Researcher: The target is a CDC48 N-terminal subdomain-containing protein from the TACK group of archaea. The site is mostly loops, mixing hydrophobic and charged side chains.

Target sequence: MFDPISFIVGLPIKESKEKRSITLDSYAMTLLGVKEGDVVYATKGERFGILYSPEIELRVIGALPQDKGKKIVRLTSDVEEFRPGDTILVYTKS

Starting antibody Fv, numbered sequentially along each chain: VH: QVQLVQSGAEVKKPGSSVKVSCKASGGTFSNHVISWVRQAPGQGLEWMGGILPSTGTTNYAQKFQGRVTITADESTSTAYMELSSLRSEDTAVYYCARHRRKKIGRNYYNTTALDIWGQGTTVTVSS VL: QSALTQPASVSASPGQSITISCTGTSSDIGGYIPVSWYQQHPGKAPKLLIFDDSKRASGVSHRFSGSKSGNTASLTISGLQAEDEADYYCASFNREPHLVFGTGTKVTVL

Computed backbone of the complex, before any changes:
């Protein structure tokens, strides 16, 4: 059982043919127990203590070099549920 | 048997304040967000605000900002809503309700749905 | 600030199905924010029926179902029974974030 990890959403991934995907670096993948191509789930966290966005399913792809070691994730542009600057929780169900 | 039990009916004069209590029993309190919702006679439900008791963090509807104060006492598992500068339009049934929590990994998080409601407290404002 | 829009009333005979709409904006329902539904009998507190758009609360009959598309959520009551005569409210959050209720729908069983 792996704990959820909180990330800040960065600007969308440029020039990607992937759909419904999230970037994770190798450290985040290790903490979540996943690898590229695996499925993770995400939801928007809130300071009032309420998750007010739906849980969505995302496919893991490798992080951009400039994001390595940062708590920033990027989403493919077809993911409209979250916006840059959002804090999201990322987790697995298995 | 999780319950939210509210204080009794109140009759108030214009310009005064009312403080309604909401006591949780049969379940956990401190980590549930507690919302306050009112309903004027013959009208719909209107959210007033809420509190997360464990942190004391509050969130108020714009309409009530400056007139409503929501507090919580973890030691008694009780939330309070105080509405000041009462007017006849504030005549309503006032409900407390707790937010449903769901498990993600080993942690629990509040959600948007109100799964347990108090019985309501009638507040009548008349001269 | 703005309430979610519901029809004021819906009626049908026992055994029929009804659907109650709940229309919001891109800032709430259309912004992928979960919708919940509540039933309220006269003089009683509301009761949660549906959360996360389509999931039934514990103990709620399978005759109640929820769905959502675009800016509109829907509650369907199949096999209508006399006890279903009540007021029904949808709710969501907006981006501030504030909880927003629908205008309410009175269901009458004929």
């Amino acid at each position: 059982m792996f704990d959820p990890i909180s990330f800040i959403v960065g600007l969308p991934i440029k020039e990607s043919k992937e759909k419904r995907s999230i970037t994770l670096d190798s450290y985040a993948m290790t903490l979540l127990g996943v690898k590229e191509g695996d499925v993770v789930y995400a939801t928007k966290g809130e300071r009032f203590g309420i998750l007010y966005s739906p849980e969505i399913e995302l496919r893991v792809i490798g992080a951009l070099p400039q994001d390595k070691g940062k708590k920033i994730v990027r989403l493919t542009s077809d993911v409209e549920e979250f916006r840059p600057g959002d804090t999201i929780l990322v987790y697995t169900k298995s | 048997q999780v319950q939210l039990v509210q204080s009794g009916a109140e009759v108030k004069k214009p310009g005064s304040s009312v403080k309604v209590s909401c006591k949780a029993s049969g379940g956990t309190f401190s980590n549930h967000v507690i919302s306050w919702v009112r309903q004027a006679p013959g009208q719909g439900l209107e959210w007033m605000g809420g509190i997360l008791p464990s942190t004391g963090t509050t969130n108020y509807a714009q309409k009530f900002q400056g007139r409503v104060t929501i507090t919580a006492d973890e030691s008694t598992s009780t939330a309070y809503m105080e509405l000041s500068s009462l007017r006849s339009e504030d005549t309503a049934v006032y409900y407390c309700a707790r937010h449903r929590r769901k498990k993600i990994g080993r942690n629990y998080y509040n959600t948007t749905a109100l799964d347990i409601w108090g019985q309501g407290t009638t507040v009548t404002v008349s001269s | 600030q703005s309430a979610l829009t519901q029809p004021a009333s819906v009626s049908a005979s026992p055994g029929q199905s009804i659907t109650i709409s709940c229309t919001g904006t891109s800032s709430d329902i259309g912004g992928y924010i979960p919708v919940s539904w509540y039933q309220q009998h006269p003089g009683k507190a509301p009761k949660l029926l549906i959360f996360d758009d389509s999931k039934r609360a514990s103990g709620v009959s399978h005759r109640f179902s929820g769905s959502k598309s675009g800016n509109t959520a829907s509650l369907t009551i199949s096999g209508l029974q006399a006890e279903d005569e009540a007021d029904y409210y949808c709710a969501s959050f907006n981006r501030e974030p504030h909880l927003v209720f629908g205008t309410g729908t009175k269901v009458t069983v004929l």

Modeller: All structures and binding effects here are predictions, not experimental findings. Each variant is built on and compared with the parent sequence, meaning the best design so far.

Researcher: Heavy-chain Ile104 rests on target Pro4 and Tyr91. Light-chain Tyr32 contacts target Pro54, Glu80 and Glu81, hydrogen-bonding to Glu80. What do Ile104Asn and Tyr32Met do?

Modeller: The variant underperforms in silico, with no reliable pose. Losing hydrophobic contact or the tyrosine's hydrogen bond could be responsible.

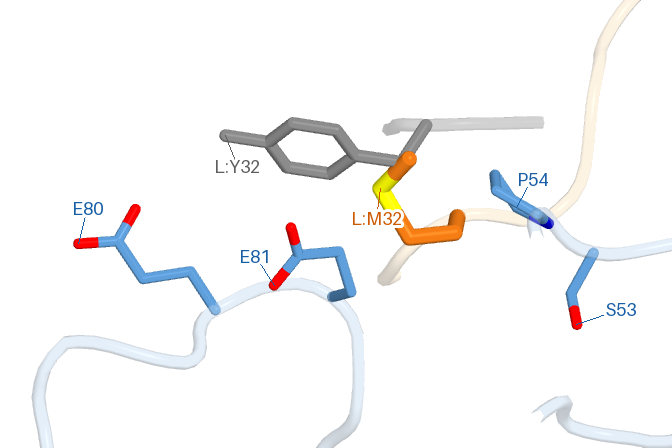
Light-chain Tyr32Met, old side chain gray and new orange, with target Ser53, Pro54, Glu80 and Glu81 in blue. These views use one predicted model apiece and draw its polar contacts as dashes; some don't hold up in repeat predictions, and the text doesn't count them.

Researcher: What about heavy-chain Asn59Gly and Thr112Ser with light-chain Tyr32Trp and Arg95Asp? Asn59 touches target Phe48, Thr112 touches target Tyr52, and Arg95 lies near the target's like-charged Lys44 and Arg83.

Modeller: They are predicted to diminish binding, and the placement is uncertain. Any relief of charge repulsion may be outweighed by trimmed contacts or tryptophan's bulk.

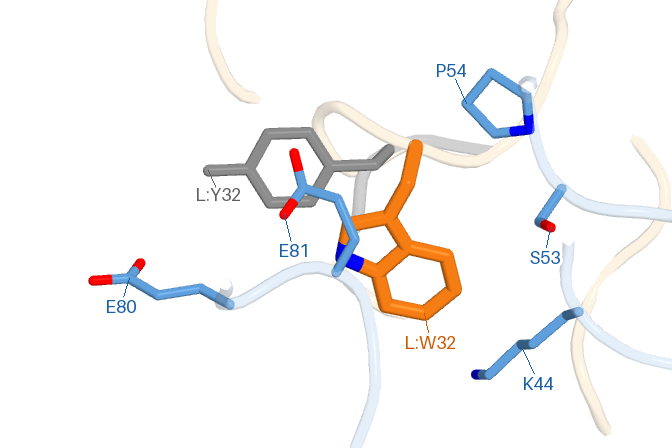
Light-chain Tyr32Trp with target Lys44, Ser53, Pro54, Glu80 and Glu81.

Researcher: Heavy-chain Tyr109 lies against target Leu51 and Leu89, and light-chain Ile33 against target Tyr52. Suppose heavy-chain Ile104Arg and Tyr109Ser join light-chain Tyr32Glu and Ile33Arg?

Modeller: That underperforms in silico and yields no trustworthy pose. Polar replacements probably sacrifice packing, and the new glutamate may repel target Glu80 and Glu81.

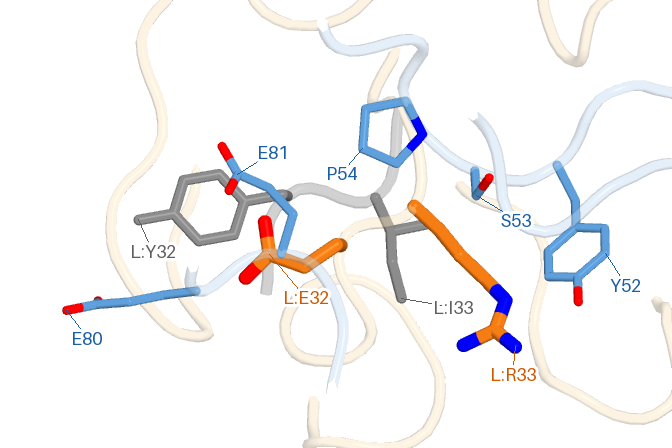
Light-chain Tyr32Glu and Ile33Arg with target Tyr52, Ser53, Pro54, Glu80 and Glu81.

Researcher: In light-chain CDR3, Phe93 contacts target Ile50, while Pro97 has no consistent partner. How do Phe93Tyr and Pro97Tyr fare?

Modeller: They are predicted to boost binding, and both enter the parent sequence. Tyr93 meets target Tyr52, while Tyr97 contacts target Arg47, Phe48 and Tyr52, with a backbone hydrogen bond to the last. Wider coverage of this aromatic patch plausibly helps, though neither swap is isolated.

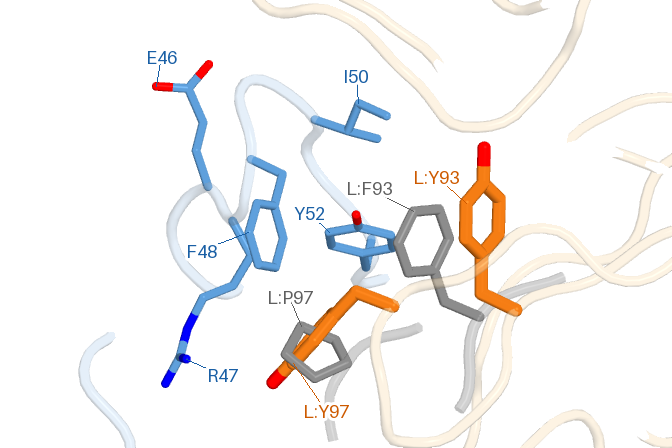
Light-chain Phe93Tyr and Pro97Tyr with target Arg47, Phe48, Ile50 and Tyr52.

Researcher: Heavy-chain Asn110, in CDR3, hydrogen-bonds to the target backbone at Gly49 and Leu51 and touches Ile50 between them. What about Asn110Tyr with light-chain Tyr93Lys?

Modeller: Predicted binding diminishes sharply, and no dependable pose emerges. A ring may crowd the backbone pairing, while lysine gives up aromatic contact with target Tyr52.

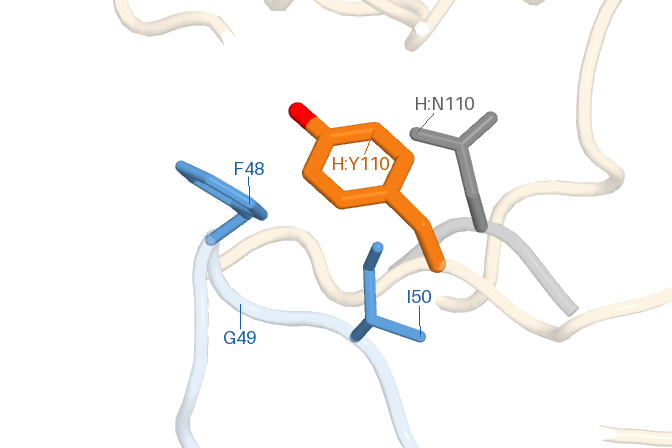
Heavy-chain Asn110Tyr with target Phe48, Gly49 and Ile50.

Researcher: Consider heavy-chain Thr57Ile, His99Tyr, Gly105Phe and Tyr109Phe. Thr57 contacts target Phe48, His99 contacts target Ile50, Gly105 grazes target Phe2 and Pro4, and Tyr109 now also reaches target Glu46.

Modeller: This variant underperforms by a wide margin in silico. Without a credible pose, crowding from the added bulk and loss of Tyr109's hydroxyl are only possible explanations.

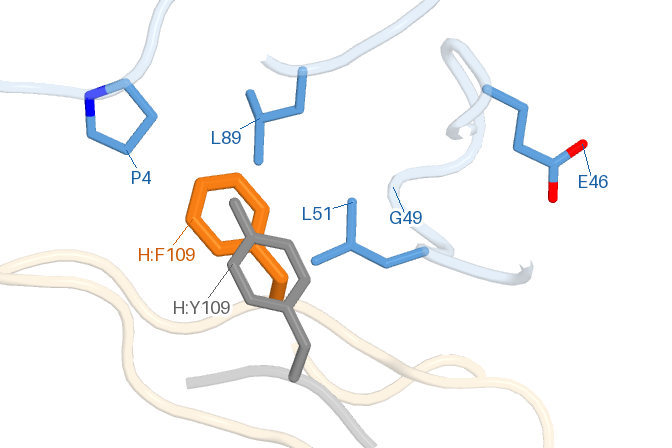
Heavy-chain Tyr109Phe with target Pro4, Glu46, Leu51 and Leu89.

Researcher: And heavy-chain Asn59Asp with light-chain Tyr93Arg, where the old residues touch target Phe48 and Tyr52, respectively?

Modeller: The pair is predicted to diminish binding. Both contacts persist, but the arginine sits near target Lys44, suggesting repulsion.

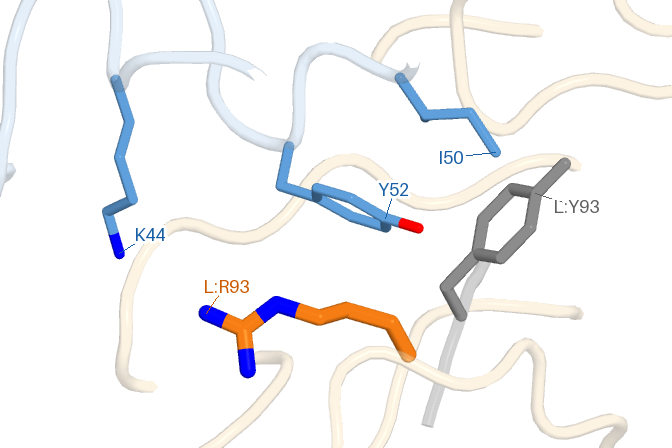
Light-chain Tyr93Arg with target Lys44, Ile50 and Tyr52.

Researcher: Heavy-chain Arg106 forms a salt bridge with target Asp3, and light-chain Pro34 spans target Tyr52, Ser53 and Pro54. What if Arg106Asn and Pro34Val accompany heavy-chain His99Tyr and Thr112Pro, beside target Ile50 and Tyr52?

Modeller: The combination underperforms in silico. Heavy-chain Pro112 adds contact with target Ile50 and Leu51, but the salt bridge becomes a hydrogen bond and the valine misses target Tyr52. Those losses may outweigh the extra packing.

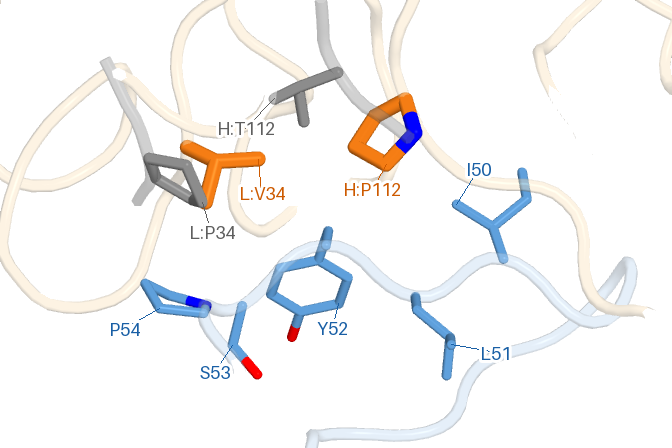
Light-chain Pro34Val and heavy-chain Thr112Pro with target Ile50 through Pro54.

Researcher: How about heavy-chain Asn110Phe, at the backbone pairing with target Leu51, and light-chain Tyr32Arg, by target Pro54, Glu80 and Glu81?

Modeller: Modelled binding diminishes, leaving the pose unresolved. Again a ring may not fit at heavy-chain 110, and complementary charge may not replace the tyrosine's packing.

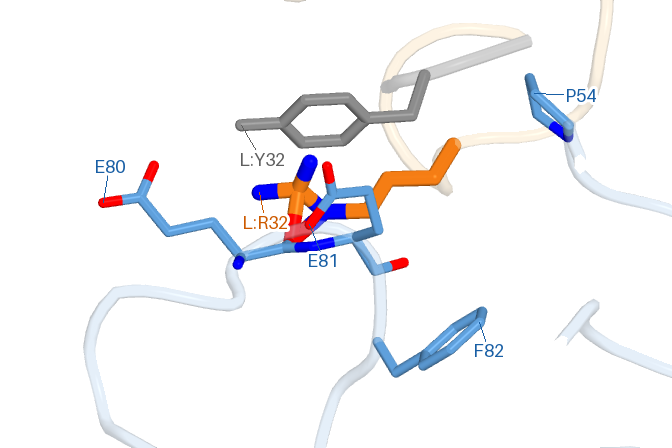
Light-chain Tyr32Arg with target Pro54, Glu80, Glu81 and Phe82.

Researcher: Light-chain Asp53 has no stable target contact, whereas light-chain Tyr97 covers target Arg47, Phe48 and Tyr52. What follows from Asp53Asn and Tyr97Asn?

Modeller: They underperform in silico. No firm pose shows why, but asparagine probably cannot cover the same surface as tyrosine.

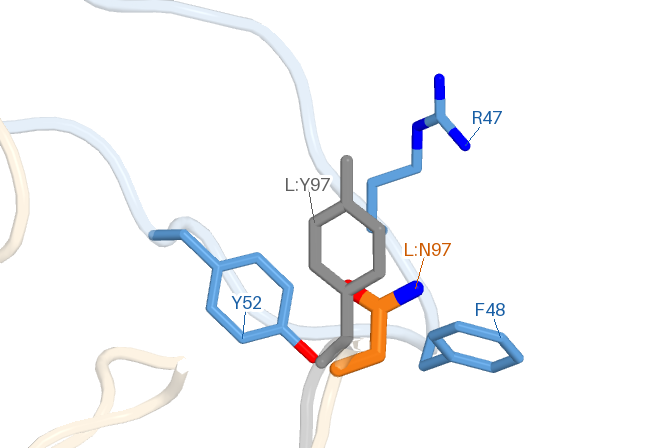
Light-chain Tyr97Asn, overlaid on the parent's pose, with target Arg47, Phe48 and Tyr52.

Researcher: Heavy-chain Lys102 only brushes target Leu51, and light-chain His98 makes no lasting contact. What of Lys102Arg and His98Gln?

Modeller: This variant outperforms in silico and becomes the parent sequence. The arginine skims target Glu55 and Tyr91, and the glutamine finds no regular partner. Such faint contacts do not explain the gain.

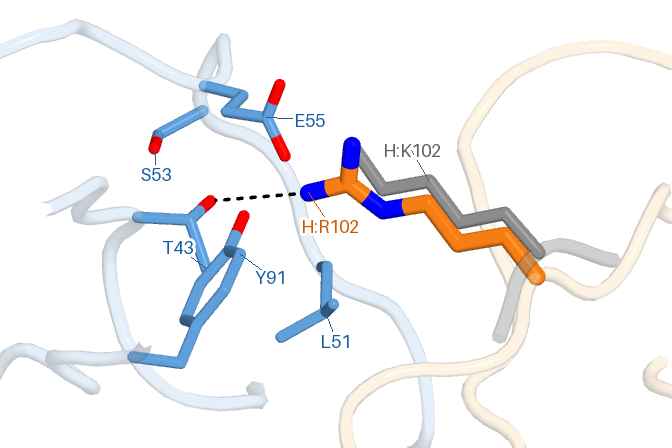
Heavy-chain Lys102Arg with target Leu51, Glu55 and Tyr91.

Researcher: Suppose the reversions heavy-chain Arg102Lys and light-chain Tyr97Pro come with light-chain Ile33Leu and Asp53Asn? Ile33 now just grazes target Tyr52.

Modeller: They are predicted to diminish binding greatly. The leucine settles against target Tyr52, but the proline misses target Phe48, and light-chain Tyr32 loses its hydrogen bond to target Glu80. Undoing parts of both earlier gains is a likely cause.

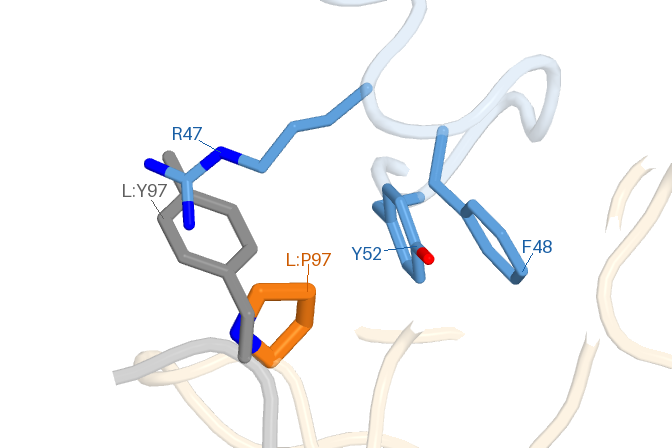
Light-chain Tyr97Pro with target Arg47, Phe48 and Tyr52.

Researcher: In the heavy chain, Thr58 scarcely reaches target Phe48, while Tyr109 nestles among target Glu46, Leu51 and Leu89. How do Thr58Arg and Tyr109Trp compare?

Modeller: They underperform heavily in silico. Both positions keep their partners, although light-chain Tyr32 loses contact with target Pro54. The larger side chains might shift the fit, but the contacts hardly explain so large a drop.

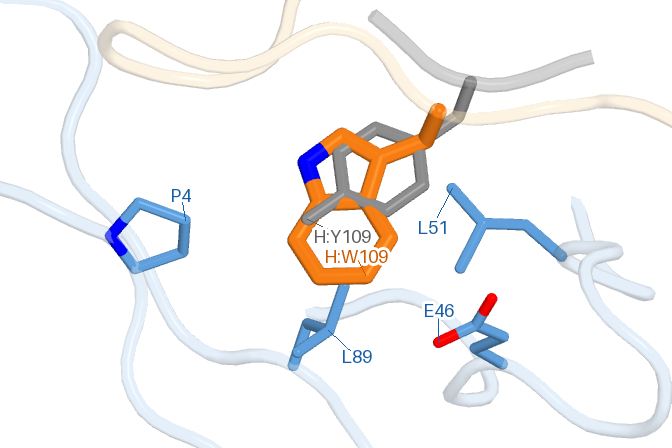
Heavy-chain Tyr109Trp with target Pro4, Glu46, Leu51 and Leu89.

Researcher: What about light-chain Pro34Ser alone, in CDR1, where proline lies along target Tyr52, Ser53 and Pro54?

Modeller: It is predicted to boost binding greatly and joins the parent sequence. Serine hydrogen-bonds to target Tyr52's backbone through both its own backbone and its side chain. Light-chain Ser26 and Gly30 gain backbone hydrogen bonds to target Arg83, though light-chain Tyr32 leaves target Glu80 and heavy-chain Asn110 loses its side-chain bond to target Gly49.

Proline lacks a backbone NH, which serine supplies. So did valine in an earlier combination that underperformed, so serine's small size and hydroxyl may also matter.

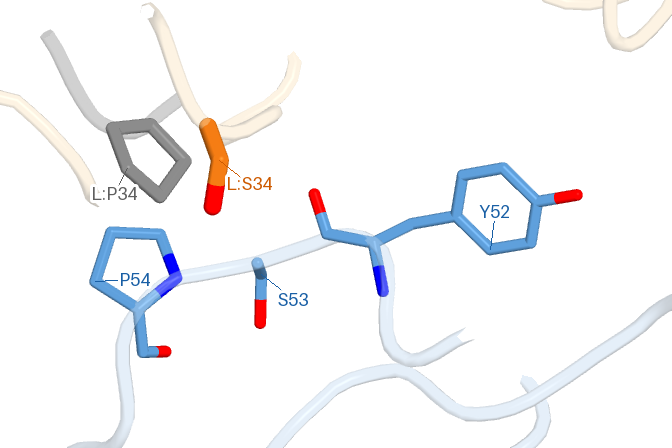
Light-chain Pro34Ser with target Tyr52, Ser53 and Pro54.

Researcher: And heavy-chain His32Tyr, Val33Tyr, Asn110Ser and Asp115Ala? His32 and Asp115 lack persistent contacts, Val33 and Asn110 touch target Ile50, and Asn110's backbone pairs with target Gly49 and Leu51.

Modeller: Together they outperform in silico, and all are kept. In the heavy chain, Tyr33 contacts target Ile50, Ser110 preserves the backbone pairing, and Arg102 and Arg106 engage target Tyr91 and Asp3, respectively, more fully. A small residue at 110 may help the loop settle, but no single swap can be credited.

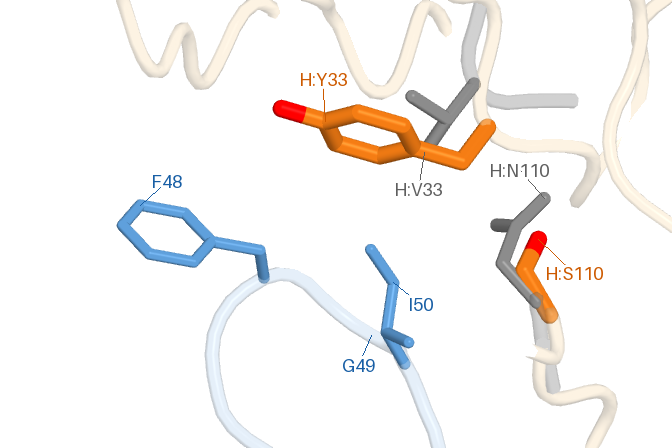
Heavy-chain Asn110Ser and Val33Tyr with target Phe48, Gly49 and Ile50.

Researcher: Which design is best overall?

Modeller: That one, which far outperforms the start in silico. It carries heavy-chain His32Tyr, Val33Tyr, Lys102Arg, Asn110Ser and Asp115Ala, plus light-chain Pro34Ser, Phe93Tyr, Pro97Tyr and His98Gln.

Final sequence: VH: QVQLVQSGAEVKKPGSSVKVSCKASGGTFSNYYISWVRQAPGQGLEWMGGILPSTGTTNYAQKFQGRVTITADESTSTAYMELSSLRSEDTAVYYCARHRRRKIGRNYYSTTALAIWGQGTTVTVSS VL: QSALTQPASVSASPGQSITISCTGTSSDIGGYISVSWYQQHPGKAPKLLIFDDSKRASGVSHRFSGSKSGNTASLTISGLQAEDEADYYCASYNREYQLVFGTGTKVTVL

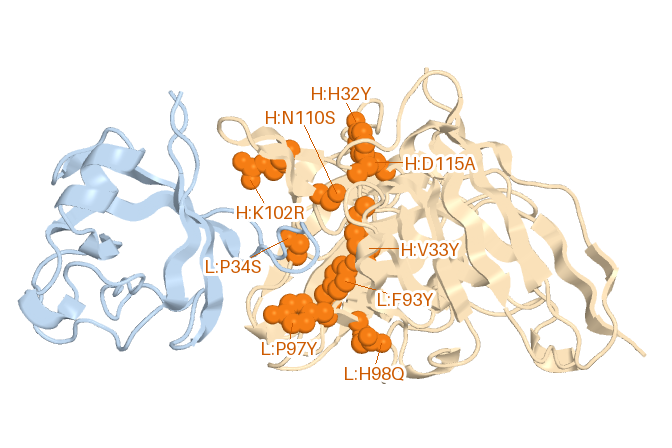
The final complex, target pale blue and binder pale orange, with side chains changed from the start as orange spheres.

Researcher: What does this target want from a binder?

Modeller: The predictions favor backbone hydrogen bonds along target Gly49 to Tyr52, made by small polar residues at light-chain 34 and heavy-chain 110. Only light-chain Ser34 is supported by an isolated swap.

Around that core they favor tyrosines: light-chain 93 and 97 on target Tyr52, light-chain 32 on target Pro54, and heavy-chain 109 on target Leu51 and Leu89, with a hydrogen bond to target Glu46. Heavy-chain Ile104 supplies hydrophobic contact, while heavy-chain Arg102 and Arg106 end up in salt bridges with target Glu55 and Asp3.

With the caution that these swaps came in groups, the predictions disfavor rings at heavy-chain 110, positive charge at light-chain 93 near target Lys44, and replacing heavy-chain Tyr109 or light-chain Tyr32 and Tyr97.